The target was a DUF4138 domain-containing protein from Flavobacteriales.

Target sequence: MKAIVLSYLLMTSFGLMAQIKRKDLGRYEGTVPAYKINIGQELLTVQASPISVDLNKENILLKIGSREYTSTYQVKKLERRRYEILVRVPYSDLKESFSLNGKRKEMIRKGIFPQPDCKLKKGL

Starting minibinder sequence: DKEQIRKLIKVIKRFIKKIEKNGGKDAKKLIEDFAEELSKKFPGYKKLVFMIIEIVFDFFDRHSDNIKKGNEKVKKFLEKIIEKLEKELQ

Co-folded model of the target and the binder:
Amino acid sequence: MKAIVLSYLLMTSFGLMAQIKRKDLGRYEGTVPAYKINIGQELLTVQASPISVDLNKENILLKIGSREYTSTYQVKKLERRRYEILVRVPYSDLKESFSLNGKRKEMIRKGIFPQPDCKLKKGL
Amino acid sequence: DKEQIRKLIKVIKRFIKKIEKNGGKDAKKLIEDFAEELSKKFPGYKKLVFMIIEIVFDFFDRHSDNIKKGNEKVKKFLEKIIEKLEKELQ
């Protein structure tokens, strides 16, 4: 019985999934802007934090301030060297979305309310 | 609905007591356990739970050199969240 043939078909289908070109992988850095939260009678400020994304073939390492986590990610190719990257937030079903423009060497992290969006640039 | 809000308040109050008793050792683990419990028990409140967790981590990160001050900021924030939740029970 030919489970091997099915395995080859699955591997071929998996290989047709969107992939990020090697030259678009790497480290992207920026700053999450400060923002304010109204909590009844008090206005709390969440201060600006450094953010870095280390984007590899199979994993993404996200660091915000002193917090970091590594995850697999999903990729949707929008056009040549433009990608949408989805990363599951730890301890949640929510997903973070990153817009990657390889030609501009830029990444935009879409904030999850109340967080602002932030722009990251590819490092050297 | 109101029963879930009461349960959420109880979990938050329990966490406040834990950080009051723990002078910063294992603070990251306490926050991770809190985040896991909130996410698991309150799937209907995903956005609120996410906001709470992110702000708690942010205060912890900013005050890593002064854990007492960080805990006080977290406590004040969570007490305001509890106050808003208690108003929903009226």

Every structure and every effect on binding described here was predicted by computation rather than measured.

## Variant 1: S39G, F50Y, E54M

Introduced together into the binder, S39G, F50Y and E54M gave an improved predicted affinity. In helix 2, Ser39 had rested on the target's Tyr91 and hydrogen-bonded to its backbone, whereas glycine only grazed it. In helix 3, Tyr50 kept the packing that phenylalanine had made against the target's Val89, Leu94 and Ile112, lost that against Gln115, and added a hydrogen bond to Arg109. Met54 gave up the glutamate's salt bridge to the target's Arg67 and hydrogen bond to Gln115, and packed on Gln115 instead. Elsewhere, the binder's Ile55 reached the target's Leu44, while its Met51 left the target's Pro114.

Tyrosine plausibly suited a hydrophobic patch with a polar rim, but the gain could not be assigned to any one substitution. All three were carried forward, and this variant became the incumbent, the best design so far.

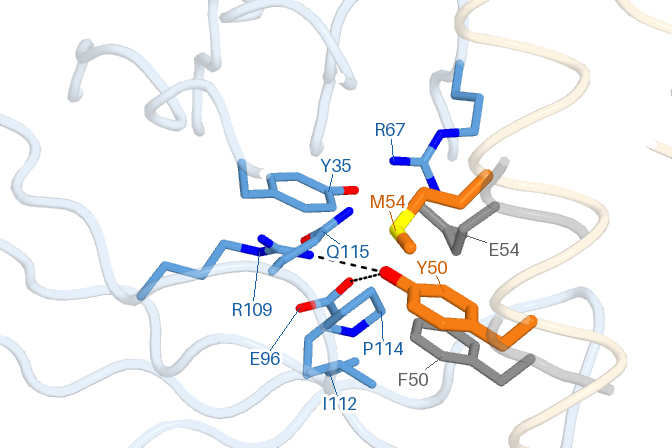
F50Y and E54M are shown with old side chains in gray, new ones in orange and target residues, including Arg67, Arg109, Ile112 and Gln115, in blue. The close-ups each come from a single predicted structure, whose polar contacts are dashed; some don't hold up in repeat predictions, and the text doesn't count them.

## Variant 2: A35L, I55F, K84N

There was reason to expect that A35L, I55F and K84N together made binding much weaker. In the incumbent, Ala35 of helix 2 lay against the target's Tyr91, Ile55 of helix 3 against its Ile37 and Leu44, and Lys84 of helix 4 against its Ile39. The variant could not be placed on the target with confidence, so its new contacts were unknown. Larger side chains at 35 and 55 may have crowded the interface, although the loss of the lysine could also have contributed. None of the substitutions was kept.

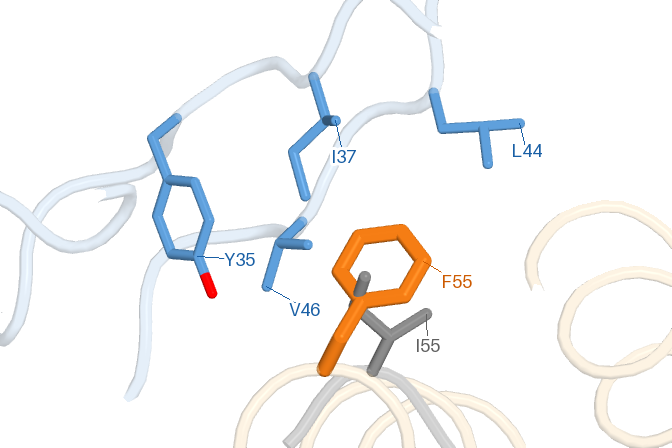
I55F is shown with the target's Tyr35, Ile37, Leu44 and Val46.

## Variant 3: F77E

Bottom line on F77E: poorer predicted binding. Phe77, in helix 4 of the binder, had covered the target's Ile39 and Leu44. Glutamate still touched Leu44, but it lost Ile39 and brought a negative charge close to the target's Glu42. Giving up hydrophobic packing while adding repulsion probably explained the decline, which a new hydrogen bond from the binder's Asp58 to the backbone of the target's Gln47 did not offset. Phe77 stayed.

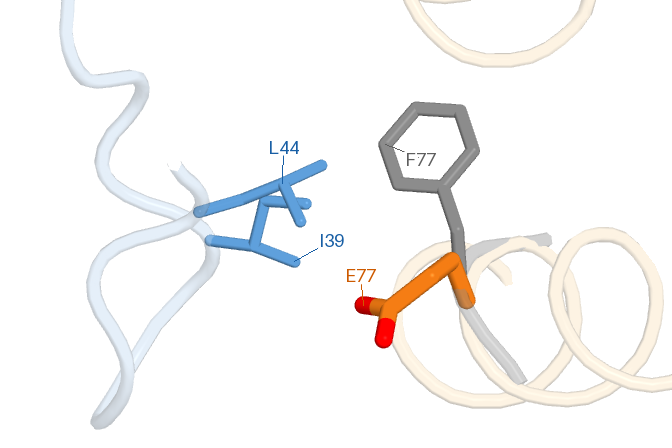
F77E is shown with the target's Ile39 and Leu44.

## Variant 4: K76R

With K76R in the binder, predicted affinity was essentially conserved. Neither lysine nor arginine at this helix 4 position made a lasting contact with the target. Exchanging one long, positive side chain for another presumably gave the interface nothing to respond to, and the incumbent stood.

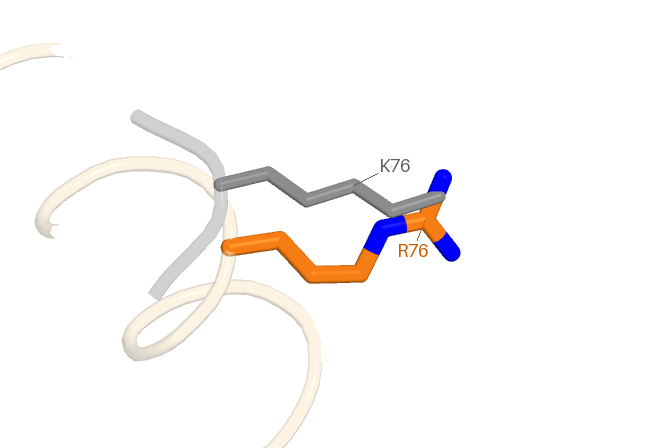
K76R is shown, with no target residue near enough to be drawn.

## Variant 5: F57V

F57V was expected to make binding to the target much weaker. Phe57, in helix 3 of the binder, had packed on the target's Arg67, and with valine there the model no longer settled on a reliable binding arrangement. An aromatic ring offers arginine a broad, flat face and can attract its positive charge, whereas valine is short, branched and less comfortable in a helix. Because this substitution came alone, it marked position 57 as important. Phenylalanine was retained.

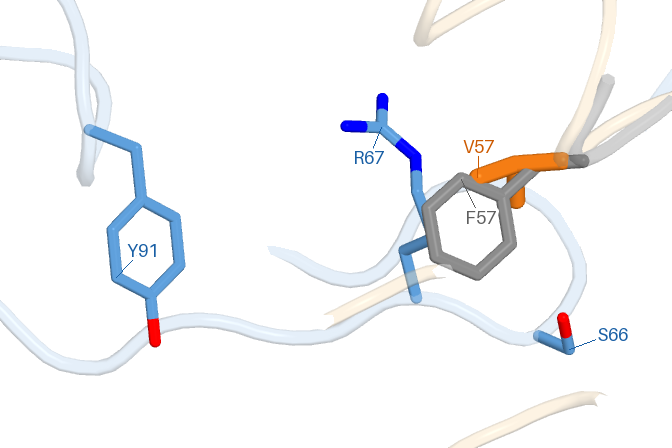
F57V is shown with the target's Ser66, Arg67 and Tyr91.

## Variant 6: E32Q, E36I, G39D

The bottom line on E32Q, E36I and G39D was poorer predicted binding. All three positions lay in helix 2 of the binder and had only brushed the target's Tyr91. No trustworthy placement emerged for the variant, and such faint earlier contacts did not explain the loss. Aspartate at 39 might have been unwelcome near the target's Asp93, but this was conjecture with three changes made at once. The incumbent was unchanged.

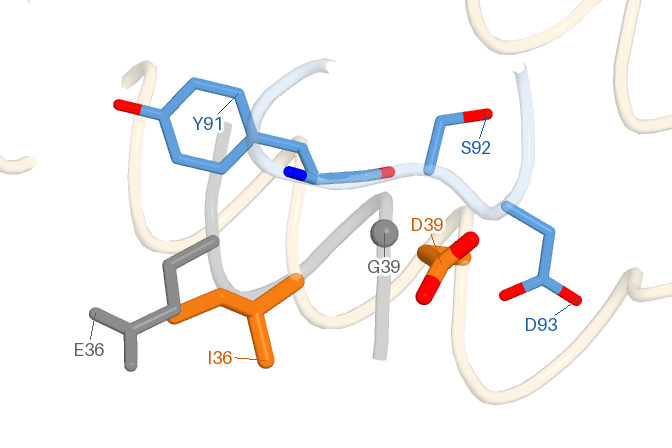
G39D and E36I are shown with the target's Tyr91, Ser92 and Asp93.

## Variant 7: D58H

Introduced into helix 3 of the binder, D58H left predicted affinity about the same. Aspartate had packed on the target's Val46. Histidine did so too, and also packed on Gln47 and hydrogen-bonded to its backbone. Elsewhere, the binder's Met51 regained the target's Pro114, while its Lys80 lost a salt bridge to the target's Glu42. The gains and the loss may have cancelled, or this site may simply have accepted either polar side chain. Asp58 remained.

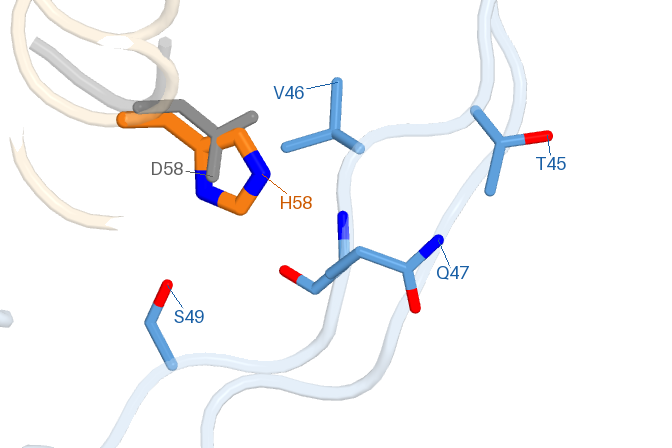
D58H is shown with the target's Thr45, Val46, Gln47 and Ser49.

## Variant 8: F57W

There was reason to expect that F57W made binding neither stronger nor weaker. Tryptophan preserved the packing on the target's Arg67 and extended it to Ser66. The binder's Tyr50 switched its hydrogen bond from the target's Arg109 to Gln115, and Asp58 gained one to the backbone of the target's Gln47. Set beside valine, this suggested that an aromatic face mattered at 57 but that enlarging it added little. The substitution was not adopted.

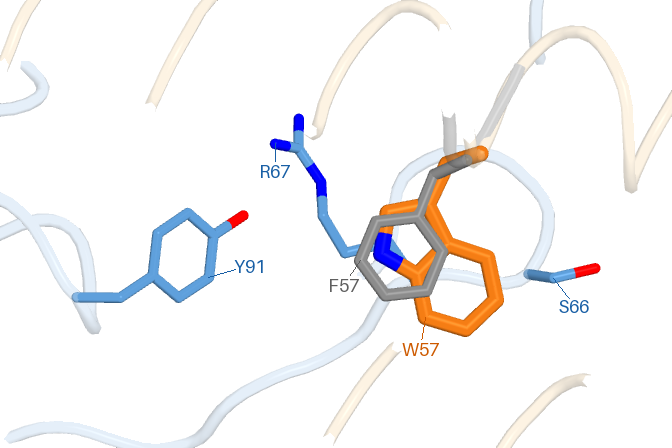
F57W is shown with the target's Ser66, Arg67 and Tyr91.

## Variant 9: M51F

Bottom line on M51F: improved predicted binding. Methionine at this helix 3 position had packed on the target's Ile37. Phenylalanine held that contact and reached across to Ile112, Pro114 and Gln115 in a target loop. The neighbouring binder residue, Tyr50, also gained packing and a hydrogen bond with Gln115.

The broad, rigid ring probably filled this largely hydrophobic site more completely than the slender, flexible methionine, and aromatic rings often sit well against proline. M51F was carried forward in the new incumbent.

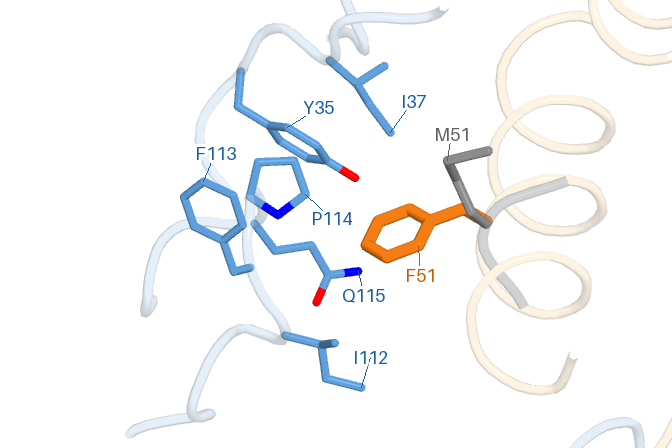
M51F is shown with the target's Tyr35, Ile37, Ile112, Phe113, Pro114 and Gln115.

## Variant 10: F57Y

Introduced into the binder, F57Y gave a predicted affinity that was roughly conserved. Tyrosine packed on the target's Arg67 just as phenylalanine had, and its hydroxyl found no hydrogen-bonding partner on the target. The ring that the two share appeared to be the useful part. Phe57 was kept.

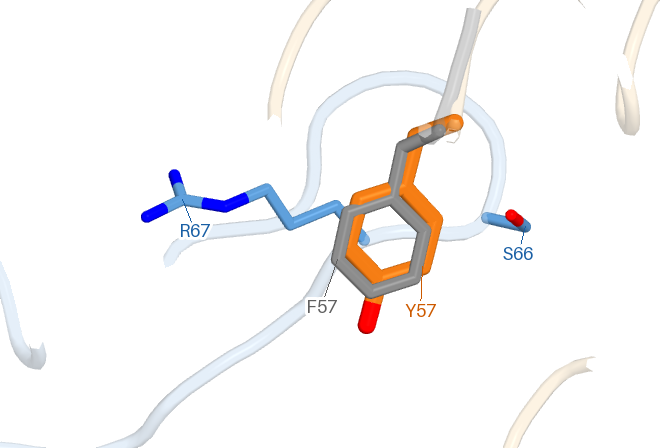
F57Y is shown with the target's Ser66 and Arg67.

## Variant 11: F57L

F57L was expected to make binding to the target far weaker. Leucine still packed on the target's Arg67, but the binder's Tyr50 lost its hydrogen bonds to the target's Glu96 and Arg109 and its packing on Gln115. The binder's Arg62 gained a hydrogen bond to the backbone of the target's Gln47, and its Lys76 a salt bridge to the target's Glu42, without making up the difference.

Leucine is hydrophobic and favours helices, so those properties alone seemed insufficient at 57. The likeliest reading was that a flat ring on Arg67 helped to seat the whole helix. The incumbent stood.

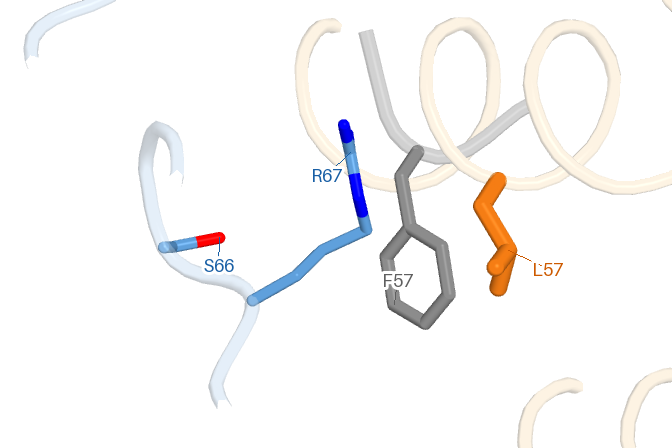
F57L is shown with the target's Ser66 and Arg67.

## Variant 12: K76R

Bottom line on K76R, now in the design carrying Phe51: predicted binding unaffected. As before, neither side chain at this helix 4 position engaged the target consistently, which probably explained the indifference. Lys76 stayed.

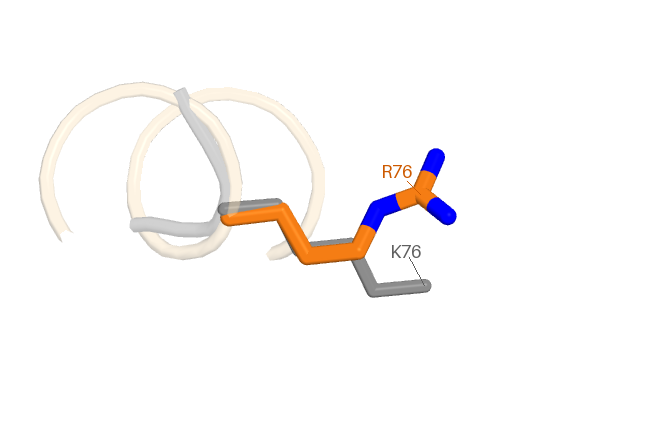
K76R is shown without target residues, as none lay close enough.

## Variant 13: F51V, M54E, F57H

Introduced together into helix 3, F51V, M54E and F57H compromised the predicted affinity. Val51 kept the target's Pro114 but lost Ile37, Ile112 and Gln115. Met54 had by now been packing on the target's Arg67, and glutamate in its place restored the original salt bridge to Arg67 and hydrogen bond to Gln115. His57, like phenylalanine, packed on Arg67.

Reduced packing at 51 was a plausible cause, in line with the benefit of M51F, but the smaller, more polar ring at 57 or the loss of methionine could have shared in it. The recovered polar contacts did not rescue the combination, and it was set aside.

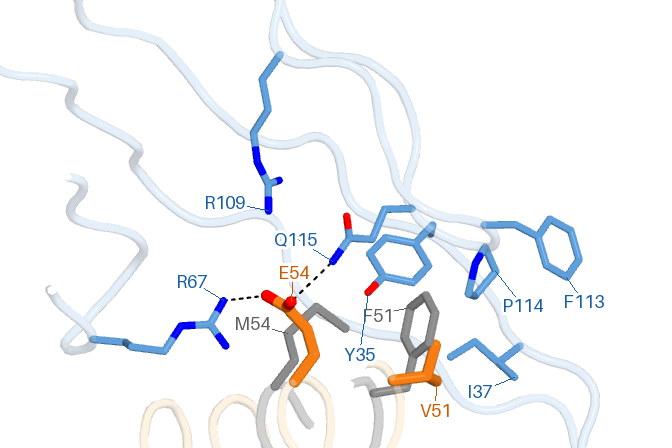
F51V and M54E are shown with target residues including Ile37, Arg67, Pro114 and Gln115.

## Variant 14: A35E

There was reason to expect that A35E made binding to the target much stronger. Alanine at this helix 2 position had packed on the target's Tyr91, whereas glutamate formed a salt bridge with the target's Arg67. Tyr91 was not left bare: although it lost the binder's Ile53, it gained packing from Glu36 and Lys40 and a hydrogen bond from Glu36.

The salt bridge probably anchored helix 2 to the arginine already held by helix 3, supplying a negative partner without displacing Met54 or Phe57. The earlier leucine at 35 could not have made this bond, though it was tested only alongside other changes. A35E was carried forward in the new incumbent.

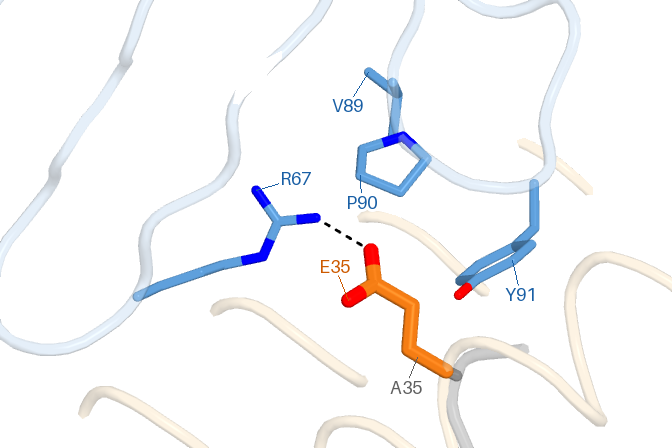
A35E is shown with the target's Arg67, Val89, Pro90 and Tyr91.

## Variant 15: I55V

The bottom line on I55V was essentially unchanged predicted binding. Shortening this helix 3 side chain by one carbon lost the contact with the target's Ile37 but kept that with Leu44. The binder's Phe51 also packed on Ile37 in the incumbent, which may have made the loss easy to absorb. Ile55 was retained.

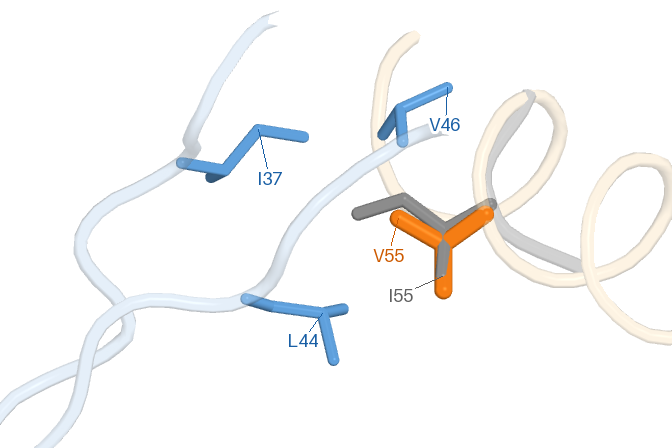
I55V is shown with the target's Ile37, Leu44 and Val46.

## Variant 16: F57Y

Introduced into the binder that now carried Glu35, F57Y again left predicted affinity about the same. Both rings packed on the target's Ser66 and Arg67, so the hydroxyl appeared to add nothing even with the new salt bridge nearby. The incumbent kept Phe57.

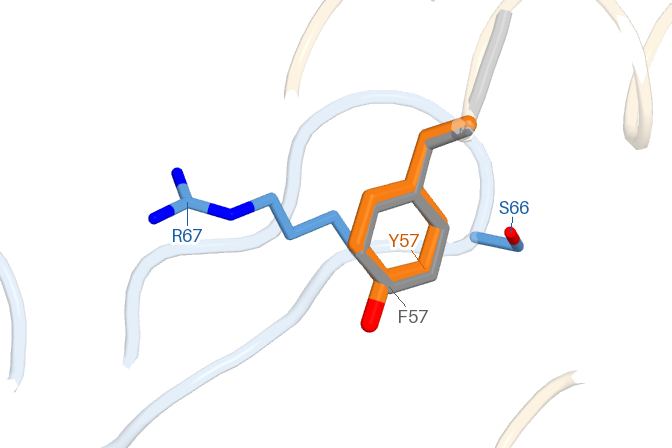
F57Y is shown with the target's Ser66 and Arg67.

## The best design and what the predictions favoured

The best design was variant 14, which carried A35E, S39G, F50Y, M51F and E54M. It was predicted to bind far better than the starting design, and its interface was modelled with confidence.

Final sequence: DKEQIRKLIKVIKRFIKKIEKNGGKDAKKLIEDFEEELGKKFPGYKKLVYFIIMIVFDFFDRHSDNIKKGNEKVKKFLEKIIEKLEKELQ

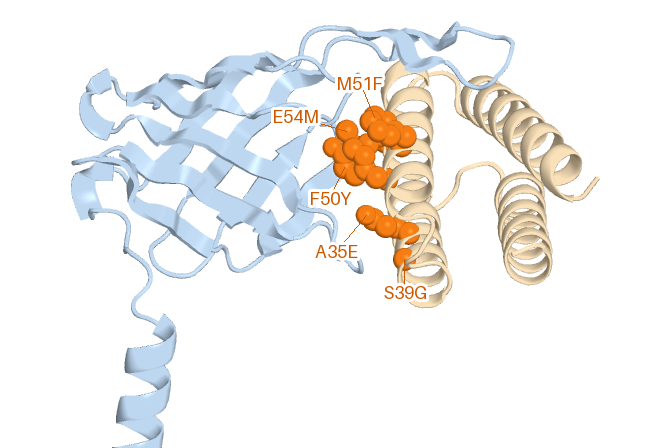
The whole final complex is shown with the target in pale blue, the binder in pale orange and the side chains that differ from the start as orange spheres.

The predictions favoured a binder that surrounded the target's Arg67, with glutamate at 35 for a salt bridge and an aromatic ring at 57, where phenylalanine, tyrosine and tryptophan served about equally. The binder's Ile53 and Met54 completed this packing, while its Glu36 and Lys40 held the target's Tyr91.

Helix 3 carried most of the remaining interface. Phenylalanine was favoured at 51, spanning the target's Tyr35, Ile37, Ile112, Pro114 and Gln115. Tyr50 combined packing on the target's Val89, Leu94 and Ile112 with hydrogen bonds to Glu96, Arg109 and Gln115, although its contribution was never isolated. The target's Ile39 and Leu44 were better served by phenylalanine at 77 than by glutamate, and either isoleucine or valine sufficed at 55. Polar residues at 58, 61 and 62 met the target's Thr45, Gln47 and Ser66, and lysines at 28 and 80 paired with its Glu68 and Glu42. Exchanging aspartate for histidine at 58, or lysine for arginine at 76, made little difference.

The clearest things to avoid were valine or leucine at 57 and a negative charge at 77, beside the target's Glu42. Bulky hydrophobic residues at 35 and 55, a small residue at 51 and aspartate at 39 also warranted caution, but these appeared only in combinations that were predicted to weaken binding.